# Interface swaps in an antibody Fv against a 4Fe-4S binding protein

The target was a 4Fe-4S binding protein from Bacillota.

Target sequence: MAYSISDRCNGCGACKLLCPVSAIDGERKELHQINDLRCINCGVCGRICAQEAVFDEKGQLCSRIPRKQWALPVIDPPSCSACSMCVEICGKHALSISMPTFPGDLQVYAILSDQKACVGCGLCDLICPLGAITMEVPS

Starting Fv, numbered sequentially along each chain: VH: EVQLVQSGAEVKKPGSSVKVSCKASGYTFTSYLMHWVRQAPGQGLEWIGEIFPSLDAIKYNQKFKDRATLTVDKSTSTAYMELSSLRSEDTAVYYCARNEGGFIEGGFAVWGQGTLVTVSS VL: DIQMTQSPSSVSASVGDRVTITCKASQSIYEYLAWYQQKPGKSPKLLIYKANALYSGVPSRFSDSGSGTDFTLTISSLQPEDFATYFCQQSYLRPYTFGGGTKVEIK

A model of the two together, with the target as the first chain:
């Protein structure tokens, strides 16, 4: 069972905007709906909903969590091969490959280049073939 | 009801391969990590690897990376684990197990019944 | 790899006893710990995940405390169905690893 949205939804659209896989449809001020086949159970829609209208895949009501408490990807540069898989999977475009410091510099790696865009979904950790990414809550 | 039903016991010779199936029902197969774990007789549990079906995102325990292959058939909601170059120390019960909460939170809430693989000459 | 050290390896106990089992990680795993119960010939059953979340349908006599490296599973009043082997498991870093198990036996 996927995440679902109840009639407490006021149609603000925050969940639709932040969903990392675009699984949520709805018009402004109308009830939004989650496509259960696209949903990956990442919890972003539950964490953002100010109306507490979202139920998780177990049918439990989700609580809103302040965005500063959401997990962020931490990359271990020695483990990273700069393959760009995490950059490509990120629907929020929060990751990039670091810039070479000089022509021919091969010591590049994935970085969290736009922290504000990150929604803490964990797809980058999931897709990384080398285990170079860990999701951590900021302290 | 969420269920994982595995293929039956197998007896294999050293050097051969085994492919264990795990058919899932009662949930959205593509939205949860599927893990493979083994338990040698009288021993603890050993994680083999995981697969996220919707992305074919696969990770292996380094111990098995050269011999294990995880696949899925999304149309039948079935996961597979193949282990090649079998040795006598590969004799174990092999389990599939579904991750709790999709792919982020740990804990394996649903387990298959186990498949005994016996490797003997 | 993160090593998970369980102690004791076995416990002899009577129905009604309080039983504690410890699990120590070789490095911080924060709260990414699960506990399982396994009876002979059966698959493991999830008891607790994320160090403090009791899985649905698990009796309240099971509880967990700890974070970081040191964790304790407590069975507050042992019942006949609780005689089994218990495993901890970390889910912080791959490869995920399990403790060696604690067998709880009838005294």
């Amino acid at each position: 069972m996927a995440y679902s949205i109840s009639d407490r939804c006021n149609g603000c659209g925050a969940c639709k905007l932040l969903c990392p896989v675009s699984a949520i449809d709805g018009e402004r001020k109308e009830l939004h709906q989650i496509n259960d086949l696209r949903c990956i159970n990442c919890g972003v829609c539950g964490r953002i909903c100010a109306q507490e209208a979202v139920f998780d895949e177990k049918g439990q009501l989700c609580s809103r969590i302040p965005r500063k408490q959401w997990a962020l990807p931490v990359i271990d540069p020695p483990s990273c091969s700069a393959c760009s898989m995490c950059v490509e999977i990120c629907g929020k475009h929060a990751l990039s490959i670091s810039m070479p410091t000089f022509p021919g510099d091969l010591q590049v790696y994935a970085i969290l280049s736009d922290q504000k865009a990150c929604v803490g979904c964990g797809l980058c950790d999931l897709i990384c073939p080398l285990g170079a990414i860990t999701m951590e809550v900021p302290s | 009801e969420v269920q994982l039903v595995q293929s039956g016991a197998e007896v294999k010779k050293p050097g051969s391969s085994v492919k264990v199936s795990c058919k899932a029902s009662g949930y959205t197969f593509t939205s949860y990590l599927m893990h493979w774990v083994r338990q040698a007789p009288g021993q603890g549990l050993e994680w083999i690897g995981e697969i996220f079906p919707s992305l074919d995102a696969i990770k292996y325990n380094q111990k098995f990376k050269d011999r294990a292959t995880l696949t899925v058939d999304k149309s039948t909601s079935t996961a597979y684990m193949e282990l090649s170059s079998l040795r006598s120390e590969d004799t174990a019960v092999y389990y599939c197990a579904r991750n709790e909460g999709g792919f982020i939170e740990g804990g394996f809430a649903v387990w298959g019944q186990g498949t005994l693989v016996t490797v003997s000459s | 790899d993160i090593q998970m050290t369980q102690s004791p390896s076995s416990v002899s106990a009577s129905v009604g006893d309080r039983v504690t089992i410890t699990c120590k990680a070789s490095q911080s795993i924060y709260e990414y710990l699960a506990w399982y119960q396994q009876k002979p010939g059966k698959s493991p059953k999830l008891l607790i995940y994320k160090a403090n979340a009791l899985y649905s349908g698990v009796p309240s006599r099971f509880s967990d405390s700890g974070s970081g490296t040191d964790f304790t599973l407590t069975i507050s009043s042992l019942q006949p169905e609780d005689f089994a082997t218990y495993f901890c498991q970390q889910s912080y870093l791959r490869p995920y690893t399990f403790g060696g198990g604690t067998k709880v036996e009838i005294k």

Every structure and every effect on binding described here came from computation rather than experiment.

## 1. Heavy F52->A/A57->V/F103->Y

The heavy F52->A/A57->V/F103->Y mutant was predicted to bind worse than the starting design. All three original side chains lay against target L126, while heavy F52 in CDR-H2 and heavy F103 in CDR-H3 also covered target I40. Removing a ring, enlarging an alanine and adding a hydroxyl may each have disturbed this nonpolar cluster, but the mutant could not be placed reliably on the target.

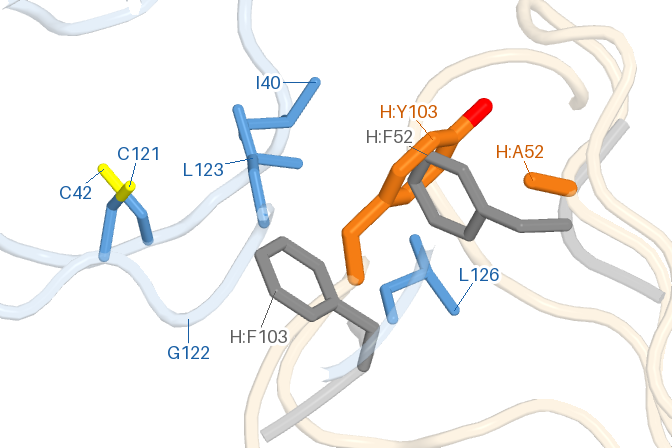
Heavy F52->A/F103->Y near target I40, C42 and L126, with old side chains gray, new ones orange and target residues blue. Throughout, dashed lines are the polar contacts of just the one model drawn; the text follows the consensus of the predictions, so the two can differ.

## 2. Heavy L55->W

Heavy L55->W was predicted to be severely damaging. The CDR-H2 leucine had only grazed target I89, L123 and L126, a hydrophobic patch on helices. No dependable complex emerged with tryptophan, whose fused rings may have been too bulky for the site.

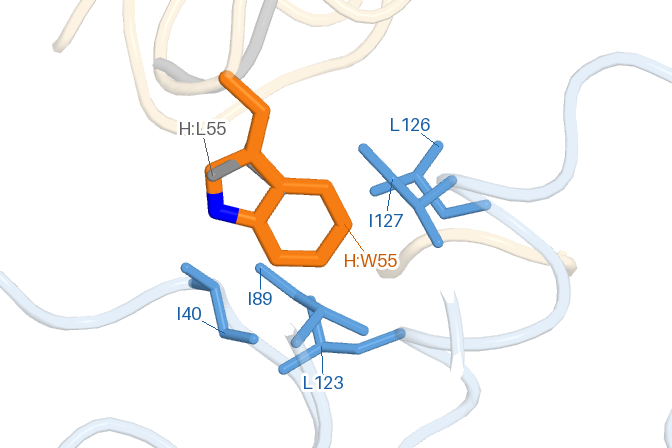
Heavy L55->W, overlaid on the earlier pose, beside target I89, L123, L126 and I127.

## 3. Heavy A57->V

On its own, heavy A57->V was predicted to diminish binding. Alanine had rested against target L126, perhaps too closely to admit a branched side chain, although the valine's contacts remained uncertain. This swap could therefore have contributed to the first mutant's decline.

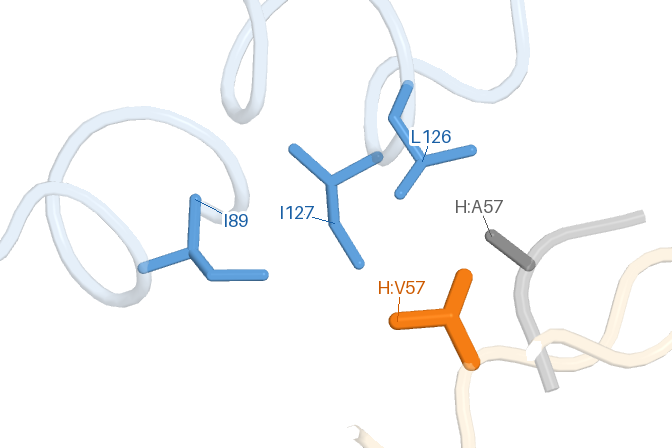
Heavy A57->V beside target I89, L126 and I127.

## 4. Heavy S54->L/L55->Y

The heavy S54->L/L55->Y mutant was predicted to bind better and became the best design so far. Heavy L54 brushed target I40, where serine had made no lasting contact. Heavy Y55 settled against target I89, L123, L126 and I127, engaging the patch that leucine had skimmed. A single flat ring plausibly offered the necessary reach without tryptophan's width.

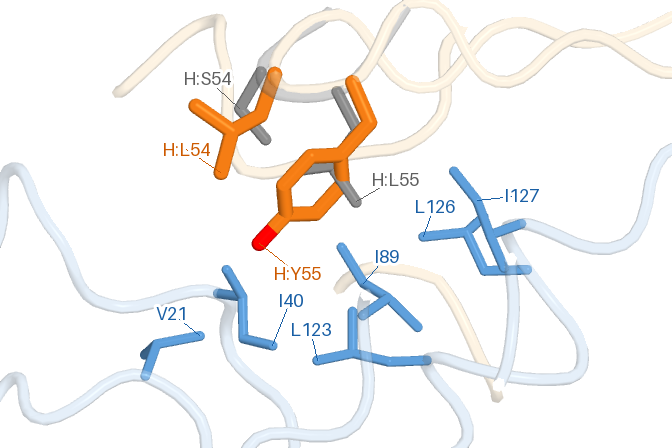
Heavy S54->L/L55->Y among target I40, I89, L123, L126 and I127.

## 5. Heavy Y55->L

Heavy Y55->L was predicted to diminish binding sharply. It removed the ring from the patch around target I89 and I127, and the binding geometry became uncertain. Since heavy L54 was still present, the comparison pointed to tyrosine as the main source of the preceding gain.

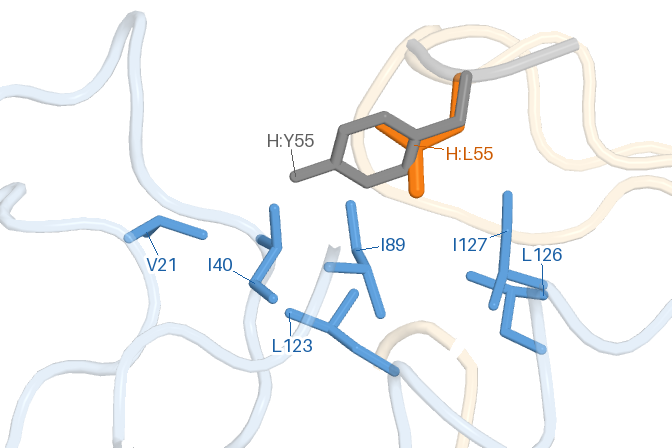
Heavy Y55->L facing target I89, L123, L126 and I127.

## 6. Heavy Y32->H/I104->Y and light A53->T

Combining heavy Y32->H/I104->Y with light A53->T was predicted to be highly damaging. Heavy Y32 in CDR-H1 had touched target E57 and hydrogen-bonded to target N41 and the M1 backbone. Heavy I104 had sat against target C121, whereas light A53 had no persistent partner. Lost hydrogen bonds or crowding near the cysteine were possible causes, but without a trustworthy complex no single swap could be blamed.

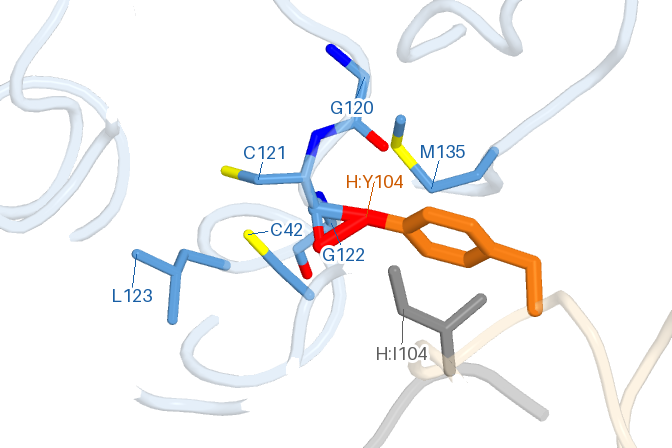
Heavy I104->Y near target C42, C121, G122 and M135.

## 7. Heavy E100->Y/G101->K

With heavy E100->Y/G101->K, the Fv was predicted to bind far worse. Heavy E100 had formed a salt bridge with target K58, despite the nearby negative charge of target E57, and heavy G101 had lightly touched target N41 and E57. The new arrangement was unresolved. Removing the acid and adding a lysine probably upset the charge pairing, and the loop may also have needed glycine's flexibility.

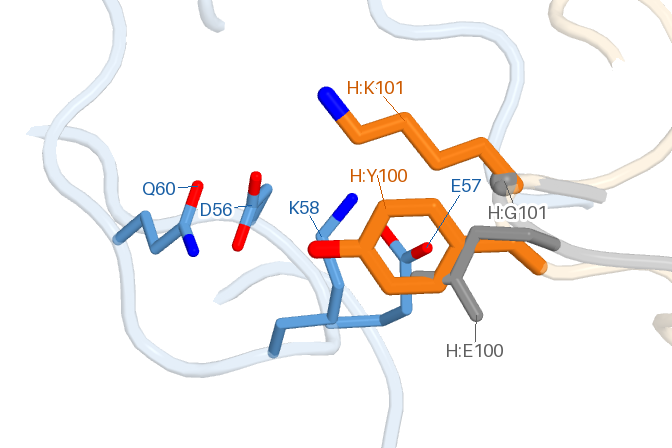
Heavy E100->Y/G101->K, overlaid on the earlier pose, beside target D56, E57, K58 and Q60.

## 8. Heavy Y55->L and light Y92->L

Heavy Y55->L together with light Y92->L was predicted to diminish binding greatly. The mutant lacked the ring that had covered the target's helical patch and found no convincing orientation. Light Y92 in CDR-L3 had made only glancing contact with target E136. Its role stayed unclear, since the heavy swap alone had already been very costly.

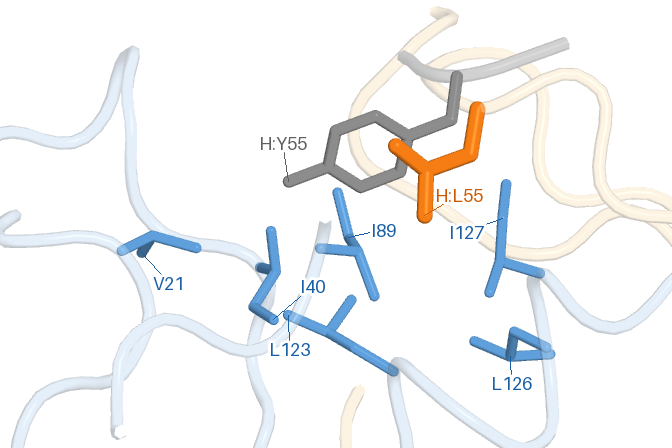
Heavy Y55->L near target I40, I89, L126 and I127.

## 9. Heavy S31->P/I104->L

Heavy S31->P/I104->L was predicted to be advantageous, and both swaps were carried forward. Proline kept the serine's contact with target I40, while heavy L104 lay against target G122 and M135 instead of C121. Elsewhere, heavy Y55 exchanged target I89 for I40, heavy Y32 lost its hydrogen bond to target N41, and heavy F103 left target C42. Proline may have stiffened CDR-H1 and better matched its nonpolar neighbour, but neither swap was tested alone.

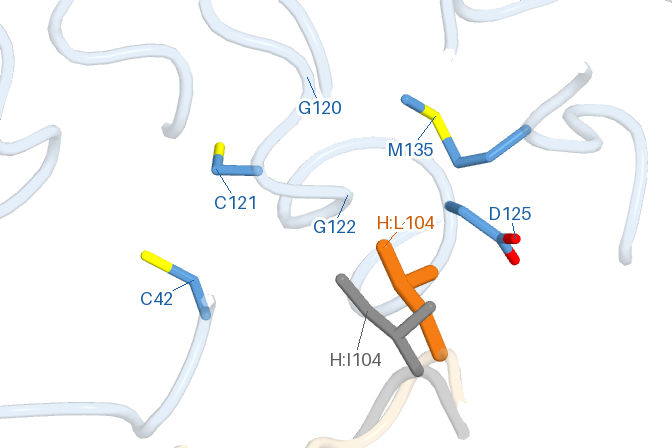
Heavy I104->L beside target C121, G122 and M135.

## 10. Heavy Y32->I

The single swap heavy Y32->I was predicted to boost binding and was retained. Tyrosine had leaned on target E57, whereas isoleucine only just reached target N41. Meanwhile, heavy F103 gained contact with target L123. The local contacts did not explain the improvement, though a smaller residue may have let CDR-H3 seat more closely.

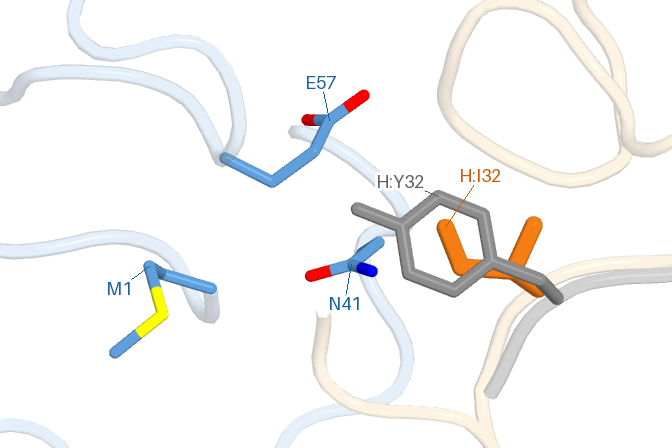
Heavy Y32->I near target M1, N41 and E57.

## 11. Heavy N99->Q/E100->D/L104->I

The heavy N99->Q/E100->D/L104->I mutant was predicted to bind better, making it the best design so far. Heavy Q99 brushed target E57, where asparagine had lacked a stable partner. Heavy D100 lay against target E57 and K58, close to a like charge and without the former salt bridge. Heavy I104 kept target M135 but not G122.

In CDR-H1, the heavy P31 backbone gained a hydrogen bond to target N41, and heavy I32 closed onto target N41 and E57. These gains may have outweighed losses in CDR-H2, where heavy Y55 left target I40 and L126, and heavy K59 lost its hydrogen bond to the target L126 backbone. The swaps' separate contributions were unknown.

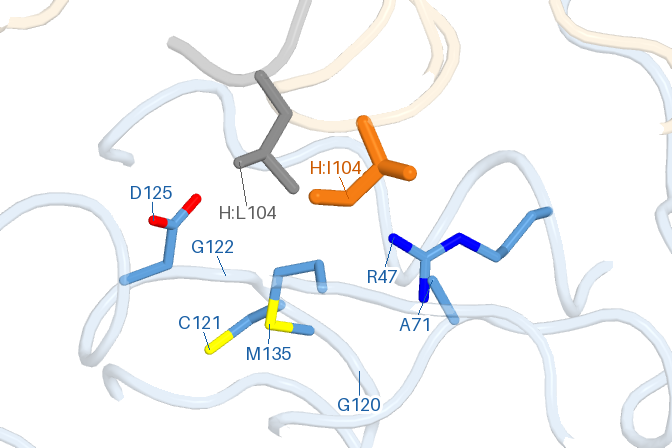
Heavy L104->I beside target C121, G122 and M135.

## 12. Heavy F52->I/R98->Y

Heavy F52->I/R98->Y was predicted to be strongly damaging. The Fv adopted a different orientation, although heavy I52 still met target L126 as phenylalanine had. Heavy R98 had skimmed target E57 and K58, but its replacement hydrogen-bonded to the backbone of target I127. That bond thus belonged to a rearranged and apparently poorer interface.

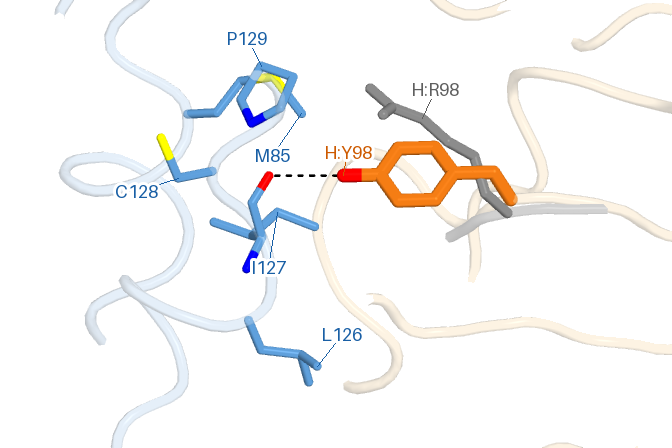
Heavy R98->Y near target L126, I127 and C128, with the old binder overlaid on the new pose.

## 13. Heavy D100->Q and light Y92->L

The mutant carrying heavy D100->Q and light Y92->L was predicted to bind much worse. Glutamine hydrogen-bonded to target K58, replacing aspartate's packing against target E57 and K58. Light Y92 had rested on target E136 and hydrogen-bonded to the target V137 backbone, whereas leucine, shorter and without a hydroxyl, merely grazed target T134. Heavy I32 also lost target N41 and E57. Gains elsewhere, including heavy I104 against target C42, seemingly could not compensate, and either swap may have been responsible.

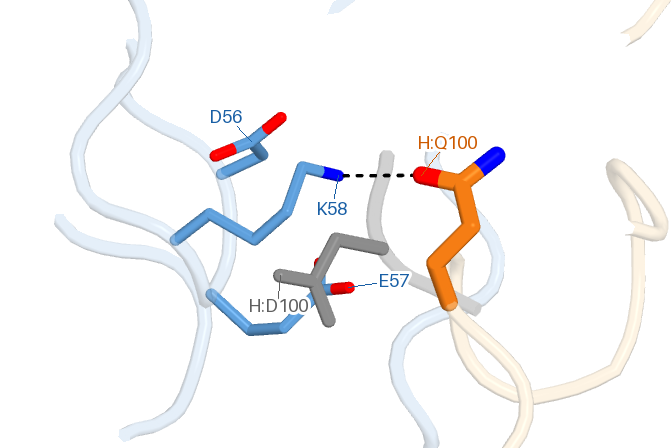
Heavy D100->Q beside target D56, E57 and K58.

## 14. Heavy Y55->L/E105->G and light Y55->D

Heavy Y55->L/E105->G with light Y55->D was predicted to diminish binding. Heavy L55 held target I127 but not I89, and glycine abolished the salt bridge between heavy E105 and target R47. Light D55 traded tyrosine's contact with target Q60 for a salt bridge with target K58. That pairing may have softened the cost of losing heavy Y55, although the background also differed from earlier tests.

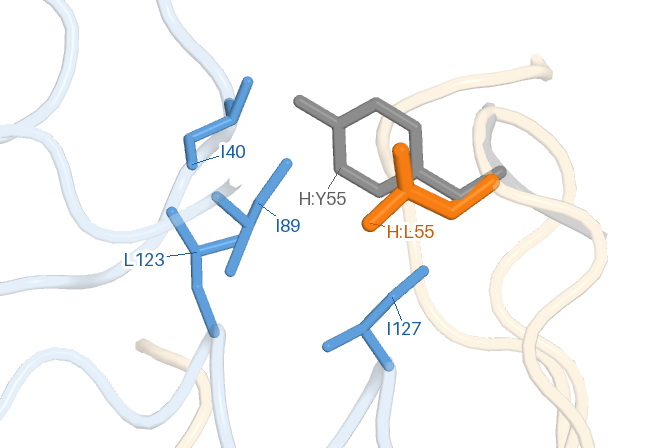
Heavy Y55->L near target I40, I89, L123 and I127.

## The resulting design

Mutant 11 was the best overall and was predicted to bind far better than the start. It carried heavy S31->P/Y32->I/S54->L/L55->Y/N99->Q/E100->D, with heavy position 104 back at isoleucine.

Final sequence: VH: EVQLVQSGAEVKKPGSSVKVSCKASGYTFTPILMHWVRQAPGQGLEWIGEIFPLYDAIKYNQKFKDRATLTVDKSTSTAYMELSSLRSEDTAVYYCARQDGGFIEGGFAVWGQGTLVTVSS VL: DIQMTQSPSSVSASVGDRVTITCKASQSIYEYLAWYQQKPGKSPKLLIYKANALYSGVPSRFSDSGSGTDFTLTISSLQPEDFATYFCQQSYLRPYTFGGGTKVEIK

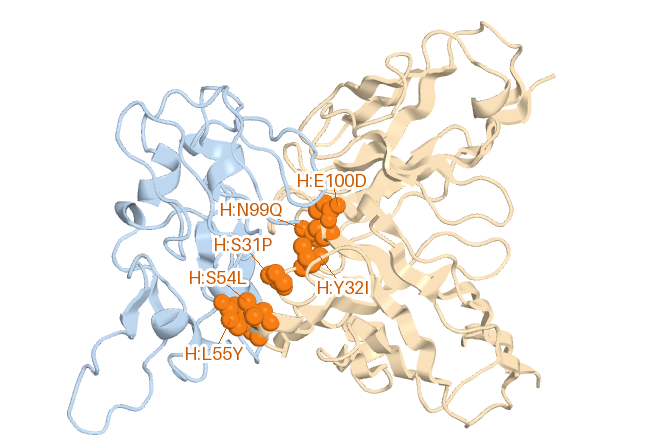
The whole final complex, with the target pale blue, the binder pale orange and side chains that differ from the start as orange spheres.

## What the target wanted from a binder

The predictions favoured closely fitted hydrophobic side chains over target I40, I89, L123, L126 and I127. Single swaps gave the clearest evidence: tyrosine was preferred at heavy 55, and alanine over valine at heavy 57. Heavy F52 and F103 completed this cluster, though they were changed only in combinations. Near target N41, isoleucine was preferred to tyrosine at heavy 32, beside a proline at heavy 31. Both leucine and isoleucine appeared tolerated at heavy 104, against target M135.

Around this core, the favoured design placed acidic heavy D100 near target K58, paired heavy E105 with target R47 and light R94 with target D125, and hydrogen-bonded to the target backbone through heavy K59 and light Y92. None of these polar roles was tested in isolation.

The predictions argued against leucine or tryptophan at heavy 55 and valine at heavy 57. More tentatively, they disfavoured removing the acid at heavy 100, introducing tyrosine at heavy 98 or 104 or lysine at heavy 101, and giving up the rings at heavy 52 and light 92.